User: The target is a GrpB family protein from Burkholderiales: MPTLHEAADYQPLLRQKFEQVRHRLLARWPTARIEHIGASSLPGAVSKGDLDVLMLVAPKDLEAVRMVLVDDGYTEKTDTLRTSMLCMLEAHDHAVQLVAAGSRHERDFLTFRDRLRADPHRVAEYNALKRQHAGASDADYRAAKAAFIQLVLR
The starting minibinder is: MIKKIYEKLSENMVESLFEIYELMKSGNEEAEKKLYELRKAFGFEDESDIKELKEFVKEVAEFYYDNL

Predicted structure:
Amino acid sequence: MPTLHEAADYQPLLRQKFEQVRHRLLARWPTARIEHIGASSLPGAVSKGDLDVLMLVAPKDLEAVRMVLVDDGYTEKTDTLRTSMLCMLEAHDHAVQLVAAGSRHERDFLTFRDRLRADPHRVAEYNALKRQHAGASDADYRAAKAAFIQLVLR
Amino acid sequence: MIKKIYEKLSENMVESLFEIYELMKSGNEEAEKKLYELRKAFGFEDESDIKELKEFVKEVAEFYYDNL
Repeated sequence: MPTLHEAADYQPLLRQKFEQVRHRLLARWPTARIEHIGASSLPGAVSKGDLDVLMLVAPKDLEAVRMVLVDDGYTEKTDTLRTSMLCMLEAHDHAVQLVAAGSRHERDFLTFRDRLRADPHRVAEYNALKRQHAGASDADYRAAKAAFIQLVLR
Repeated sequence: MIKKIYEKLSENMVESLFEIYELMKSGNEEAEKKLYELRKAFGFEDESDIKELKEFVKEVAEFYYDNL
């Protein structure tokens, strides 16, 4: 597992970067919803310092938006779920989760974020889980993370 | 074989996949029954493929959650 950073050390910079990415995406797609997600969107969360961006678009527009993002230099992730309503993409310094508005994926991303934002005790549990797995295999960490996320999403 | 399955996922298969993952994590025996039904949806006929399908369901769900 990568090095974990304390929230105060990495989150202010990533909030600025998020706003830059958000403005750039909205300039091209004014009707999209652009949300800050992932650990960097959770006050107090430790993380490896990634920036994750949720981009919600009408279902009918998802493929066209995907094509433009790829032309702009994003790469589609090939090691995760891909459907007509979900395409995960990455750039050098952030990820865009391209999601159809109204989909289960919108609910999963925003419910997880919003519940952790509302519950600092859950954020502390998440931090403890990450620290406990600092020397563990990636597979063991991923399984523990999935169990925690399922619990939060129930 | 497992990576080729990503290309065949319908929305109904995705919902079944997450349902099966939940059942497996809770130790519910219904998971096996639903795995057999998912096997048919993928067109697998060999019962040895059930073990691989279990691993696929686990991998898809865990990688998905890893990105939340």
How does it sit?

Model: The binder's third helix and tail do most of the touching. Its Tyr64 hydrogen-bonds to target His105 and Asp108, Tyr65 lies against Ala146, Ile149 and Gln150, Asp66 pairs with Lys145, and Leu68 meets Phe109 and Phe112. Its first helix reaches target Leu81, Arg104 and Gln150. Throughout, residues mentioned with numbers above 68 are the target's, and the rest the binder's. All structures and outcomes are predictions, with no measured affinities behind them.

User: With that as the reference, what do Y21Q, E62K and Y65Q do?

Model: They rank far lower. Gln21 and Lys62 make no lasting contact, Gln65 loses target Ile149 and Gln150, and the binder shifts. Removing two aromatic rings may leave that helix poorly covered.

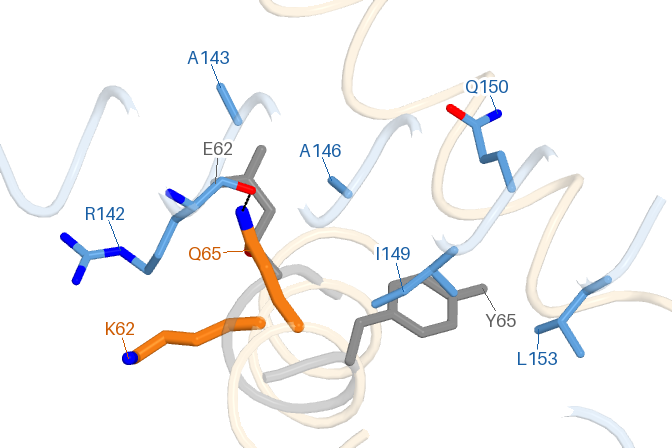
Y65Q and E62K near target Ala143, Ala146 and Ile149, with old side chains gray, new ones orange and target residues blue. Here and below, any dashes link polar atoms that lie close in one sampled model; only those that persist from model to model count as bonds in the text.

User: And Y65D with L68I?

Model: The pair is expected to hurt badly, and no reliable placement emerges. Aspartate plausibly suits the largely nonpolar surface beneath Tyr65 poorly, though neither mutation is isolated.

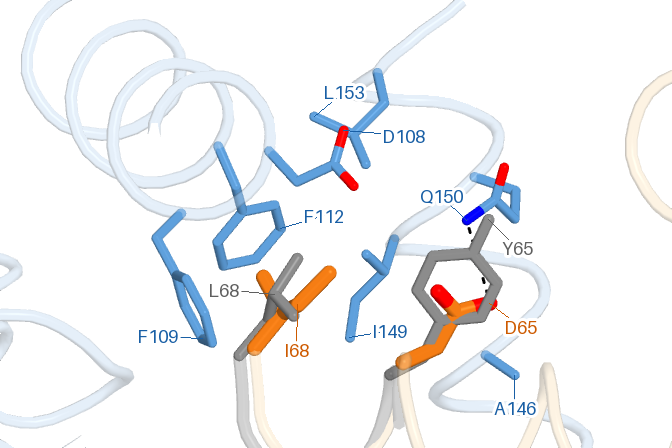
L68I and Y65D near target Phe109, Phe112 and Ile149.

User: What about F18Y and F63H?

Model: They come out behind in the prediction. Tyr18 keeps target Arg104 but loses Leu81, and Leu68 leaves Phe112. His63 retains the phenylalanine's partners and adds Asp79.

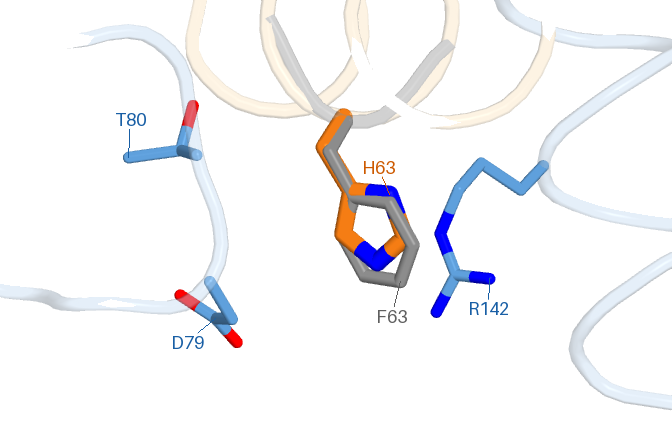
F63H beside target Asp79, Thr80 and Arg142.

User: F63Y, Y65M and L68W?

Model: These are predicted to be very harmful, leaving no trustworthy pose. Tryptophan might crowd the target pocket that held Leu68, but that is conjecture.

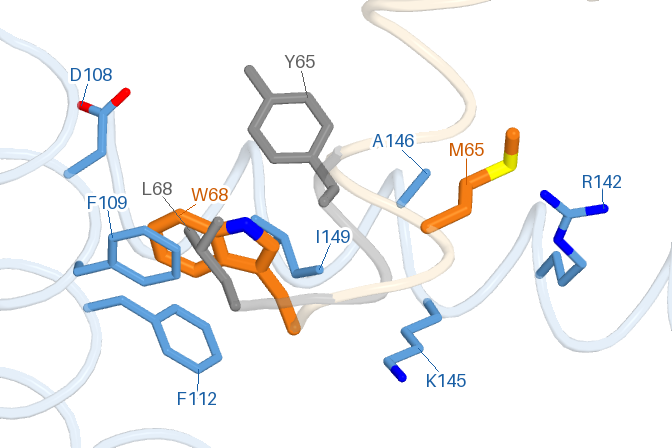
L68W and Y65M near target Phe109, Phe112 and Ile149.

User: How do E11N, E62V and F63W fare?

Model: They rank lower. Val62 moves from target Ala143 to Arg142 and Ala146, while Asn11 holds nothing steadily. The bulkier Trp63 loses Thr80, and Leu68 slips off Phe112.

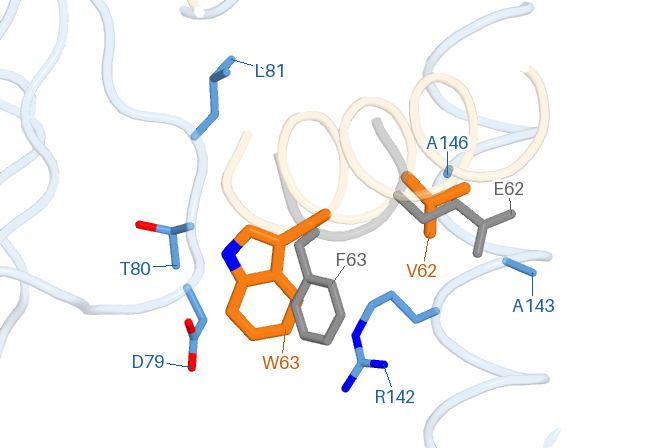
F63W and E62V near target Thr80, Arg142 and Ala146.

User: Suppose we take E15D, F63H and Y65L.

Model: That is predicted to be harmless, and the reference stays. Asp15 preserves the salt bridge to target Arg104, and His63 again adds Asp79. Leu65 keeps Ala146, Ile149 and Gln150, suggesting that nonpolar bulk can replace the ring.

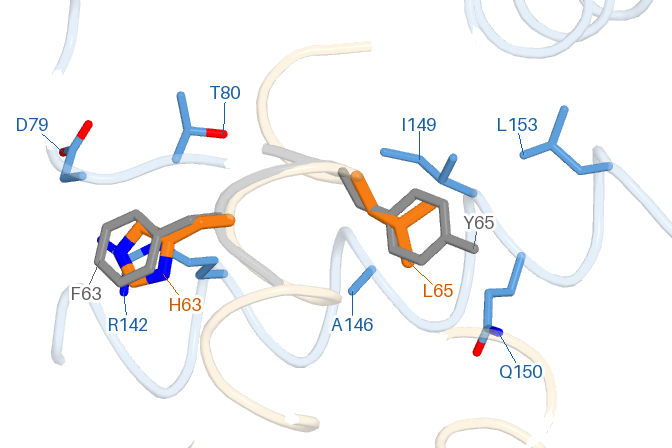
Y65L and F63H near target Thr80, Ala146 and Ile149.

User: What happens with L9F, K25L and L68I?

Model: They come out ahead in the prediction and become the reference. Where Leu9 and Lys25 only grazed the target, Phe9 rests on Leu81 and makes a backbone hydrogen bond with Arg82, and Leu25 meets Gln150. Ile68 keeps the leucine's pocket. Added nonpolar contact may explain the shared gain. Since L68I works here, Y65D looks the likelier culprit in the second trial.

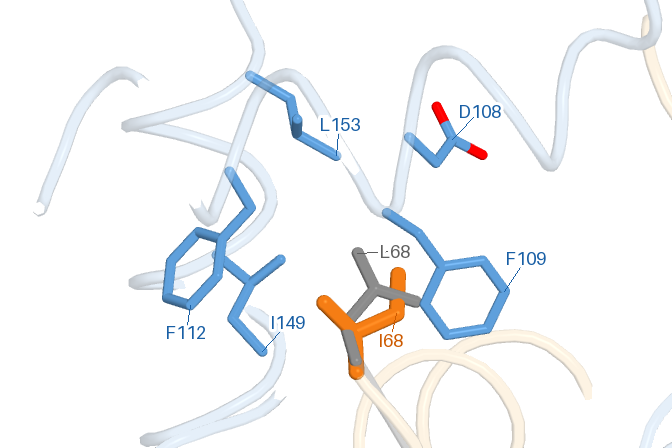
L68I among target Asp108, Phe109, Phe112 and Ile149.

User: On that reference, what about E15N and E22D?

Model: They are expected to help, and both carry forward into a new reference. Asn15 replaces the salt bridge to target Arg104 with a hydrogen bond. The shorter Asp22 gives up a hydrogen bond to Gln150 but pairs with Arg154, which binder Ser26 now also reaches. This may anchor the first helix better.

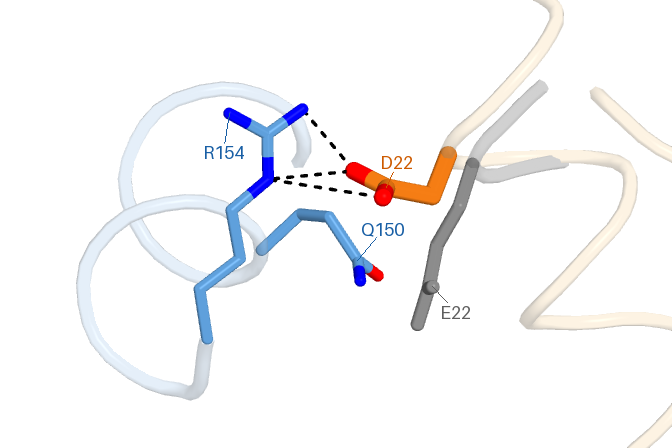
E22D beside target Gln150 and Arg154.

User: E11A, E62L and Y65E?

Model: This trial ranks far lower, and the binder shifts. Ala11 loses Glu11's hydrogen bond to the backbone of target Arg104, and Leu62 leaves Ala143 and Ala146. Glu65 abandons the Ile149 patch for Arg142, a salt bridge that seems a poor substitute for packing.

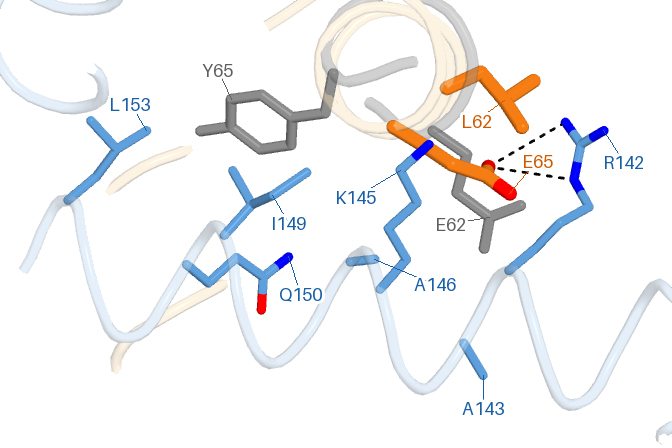
Y65E and E62L near target Arg142, Ala146 and Ile149.

User: How about E7Y, K58M and I68M?

Model: They rank about level, so none is kept. Tyr7 forfeits a salt bridge to target Arg82, and Met58 has no lasting partner. Met68 touches the same residues as isoleucine, suggesting some latitude in shape.

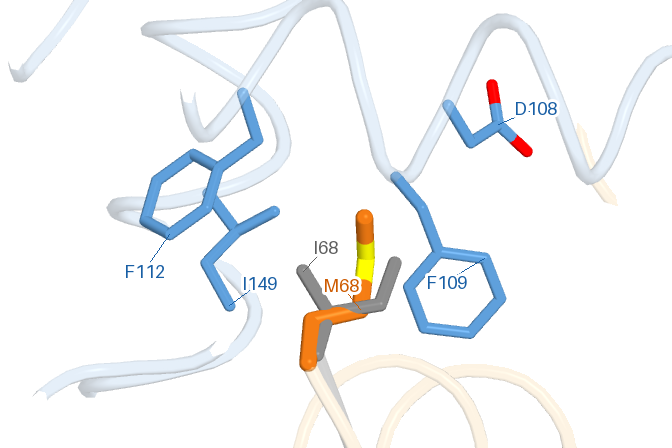
I68M among target Phe109, Phe112 and Ile149.

User: And K4F with K8I?

Model: The pair is predicted to be harmless, leaving the reference unchanged. Neither lysine held the target, whereas Phe4 reaches Asp79 and Thr80, and Ile8 reaches Arg82 and Thr83. The extra contact with this polar loop brings no clear gain.

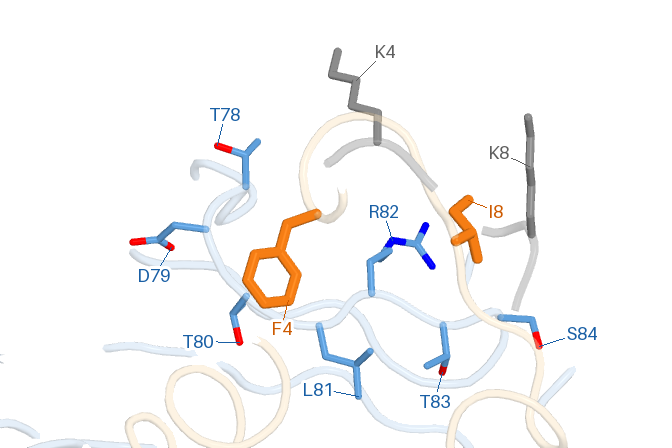
K8I and K4F near target Thr80 and Arg82, with the old binder laid onto the new pose.

User: What do N15M, Y64H and D66Y do?

Model: They are expected to hurt greatly, and the binder finds no dependable position. The replaced side chains bonded to target Arg104, His105, Asp108 and Lys145, so several anchors may be going at once.

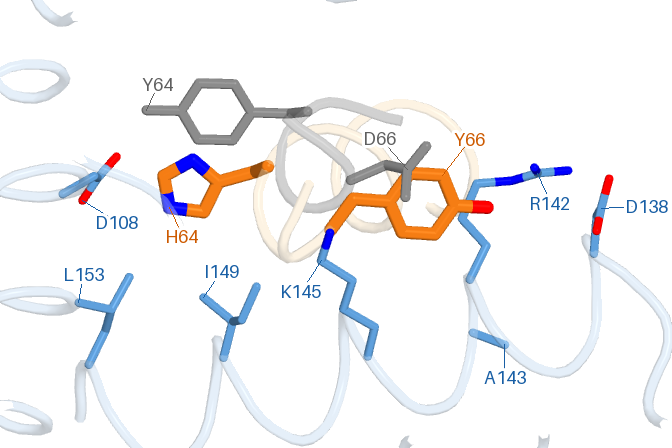
Y64H and D66Y near target Asp108 and Lys145, with the variant laid onto the earlier design's pose.

User: Y6G and E62T?

Model: They rank about the same and are not kept. Gly6 trades packing on target Arg82 for a backbone hydrogen bond with Thr80, while Thr62 keeps Ala146 and exchanges Ala143 for Arg142. Neither original side chain appears essential.

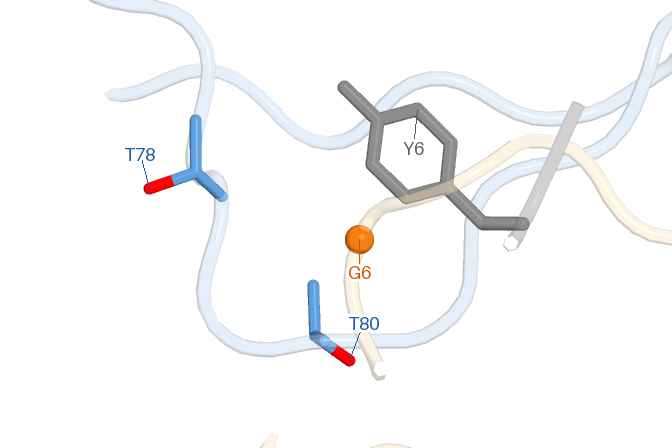
Y6G near target Thr78 and Thr80, with the old binder laid onto the new pose.

User: What about E7D, D66Y and N67I?

Model: They come out far behind in the prediction. Asp7 loses the salt bridge to target Arg82, and Tyr66 the one to Lys145. Ile67 touches Phe109 but drops the hydrogen bonds to Lys77 and Gln97. New packing apparently cannot repay those polar losses.

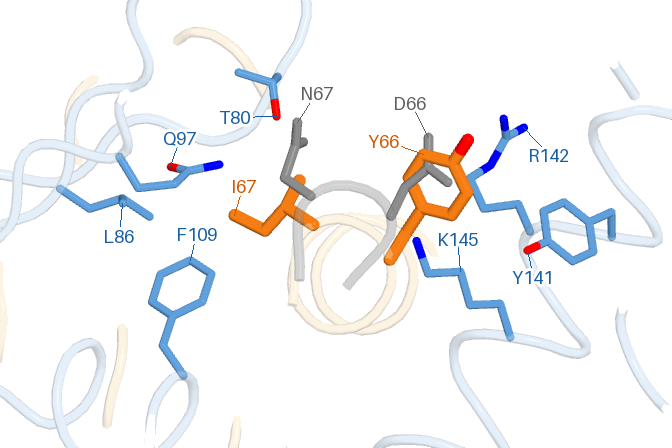
D66Y and N67I near target Gln97, Phe109 and Lys145.

User: E62G, F63Y and D66S?

Model: These are predicted to be strongly harmful. Tyr63 gains a hydrogen bond to target Arg142, but Ser66 lets go of Lys145 and Gly62 only brushes Ala146. Glycine may also loosen the binder's helix.

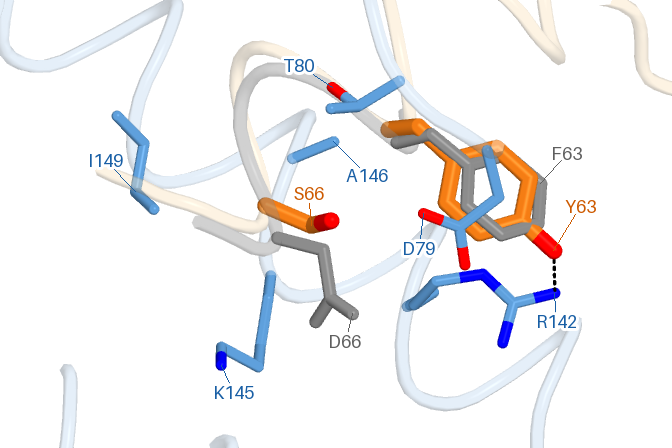
F63Y and D66S near target Thr80, Arg142 and Lys145.

User: How do E11S, F63L and D66N compare?

Model: They rank lower. Ser11 loses target Arg104, and Leu63 loses Arg142 and scarcely reaches Thr80. Asn66 keeps the backbone hydrogen bond to Lys145 but, being neutral, cannot form the salt bridge.

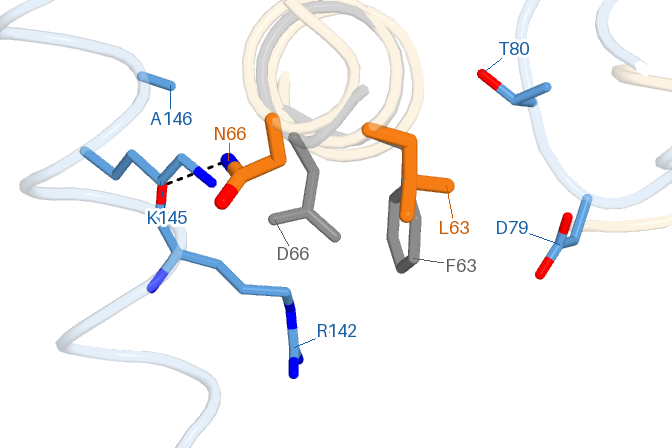
D66N and F63L near target Thr80, Arg142 and Lys145.

User: And E11Q, A61L and F63L?

Model: They are expected to hurt severely. Leu61 finds no partner, while Leu63 keeps target Arg142 and the backbone bond to Thr80. Gln11, Val14 and Asn15 all lose Arg104, so the first helix's weakened hold may be responsible.

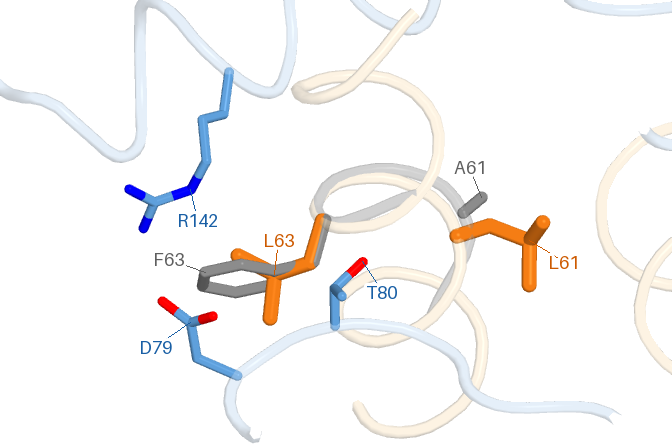
F63L and A61L with target Asp79, Thr80 and Arg142.

User: What of V14I, E62L and D66E?

Model: They come out far behind in the prediction. Ile14 moves from target Arg104 to Thr83, and Leu62 from the two alanines to Arg142. The longer Glu66 pairs with Arg142 instead of Lys145, hinting that reach matters as well as charge.

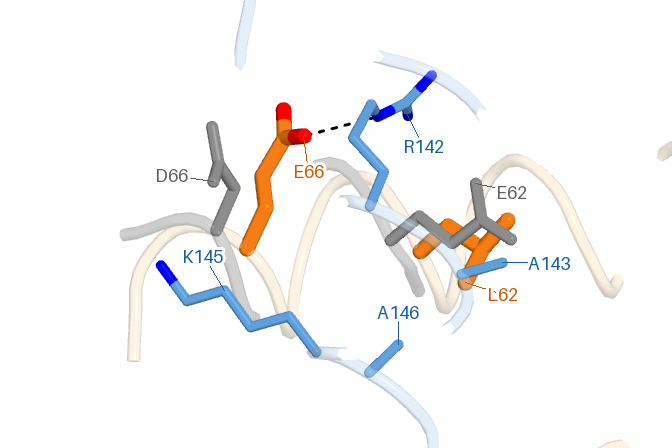
D66E and E62L near target Arg142, Lys145 and Ala146.

User: Which design is best overall?

Model: The one carrying L9F, E15N, E22D, K25L and L68I, which ranks far higher than the start and has a confidently predicted interface: MIKKIYEKFSENMVNSLFEIYDLMLSGNEEAEKKLYELRKAFGFEDESDIKELKEFVKEVAEFYYDNI

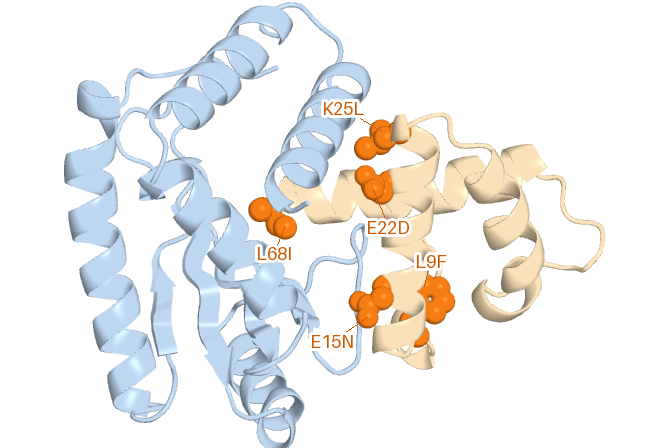
The final complex, target pale blue and binder pale orange, with side chains that differ from the start as orange spheres.

User: So what does this target want?

Model: The predictions favor an interface built around binder positions 63 to 68. They favor phenylalanine at 63 against target Thr80 and Arg142, with histidine tolerated in one combination. Tyr64 bonds to His105 and Asp108, Asp66 to Lys145, and Asn67 to Lys77 and Gln97. Position 65 suits tyrosine or leucine over Ala146 and Ile149, and 68 suits leucine, isoleucine or methionine against Phe109 and Phe112.

On the first helix, they favor Glu11, Val14, Asn15 and Phe18 around target Arg104, Tyr21 and Leu25 on Gln150, and Asp22 facing Arg154. Positions 4, 6 and 8 look permissive.

They argue against glutamine or an acid at 65, tryptophan at 63 or 68, and replacing Glu11 or Asp66. Every trial combined mutations, so these single-position preferences remain inferences.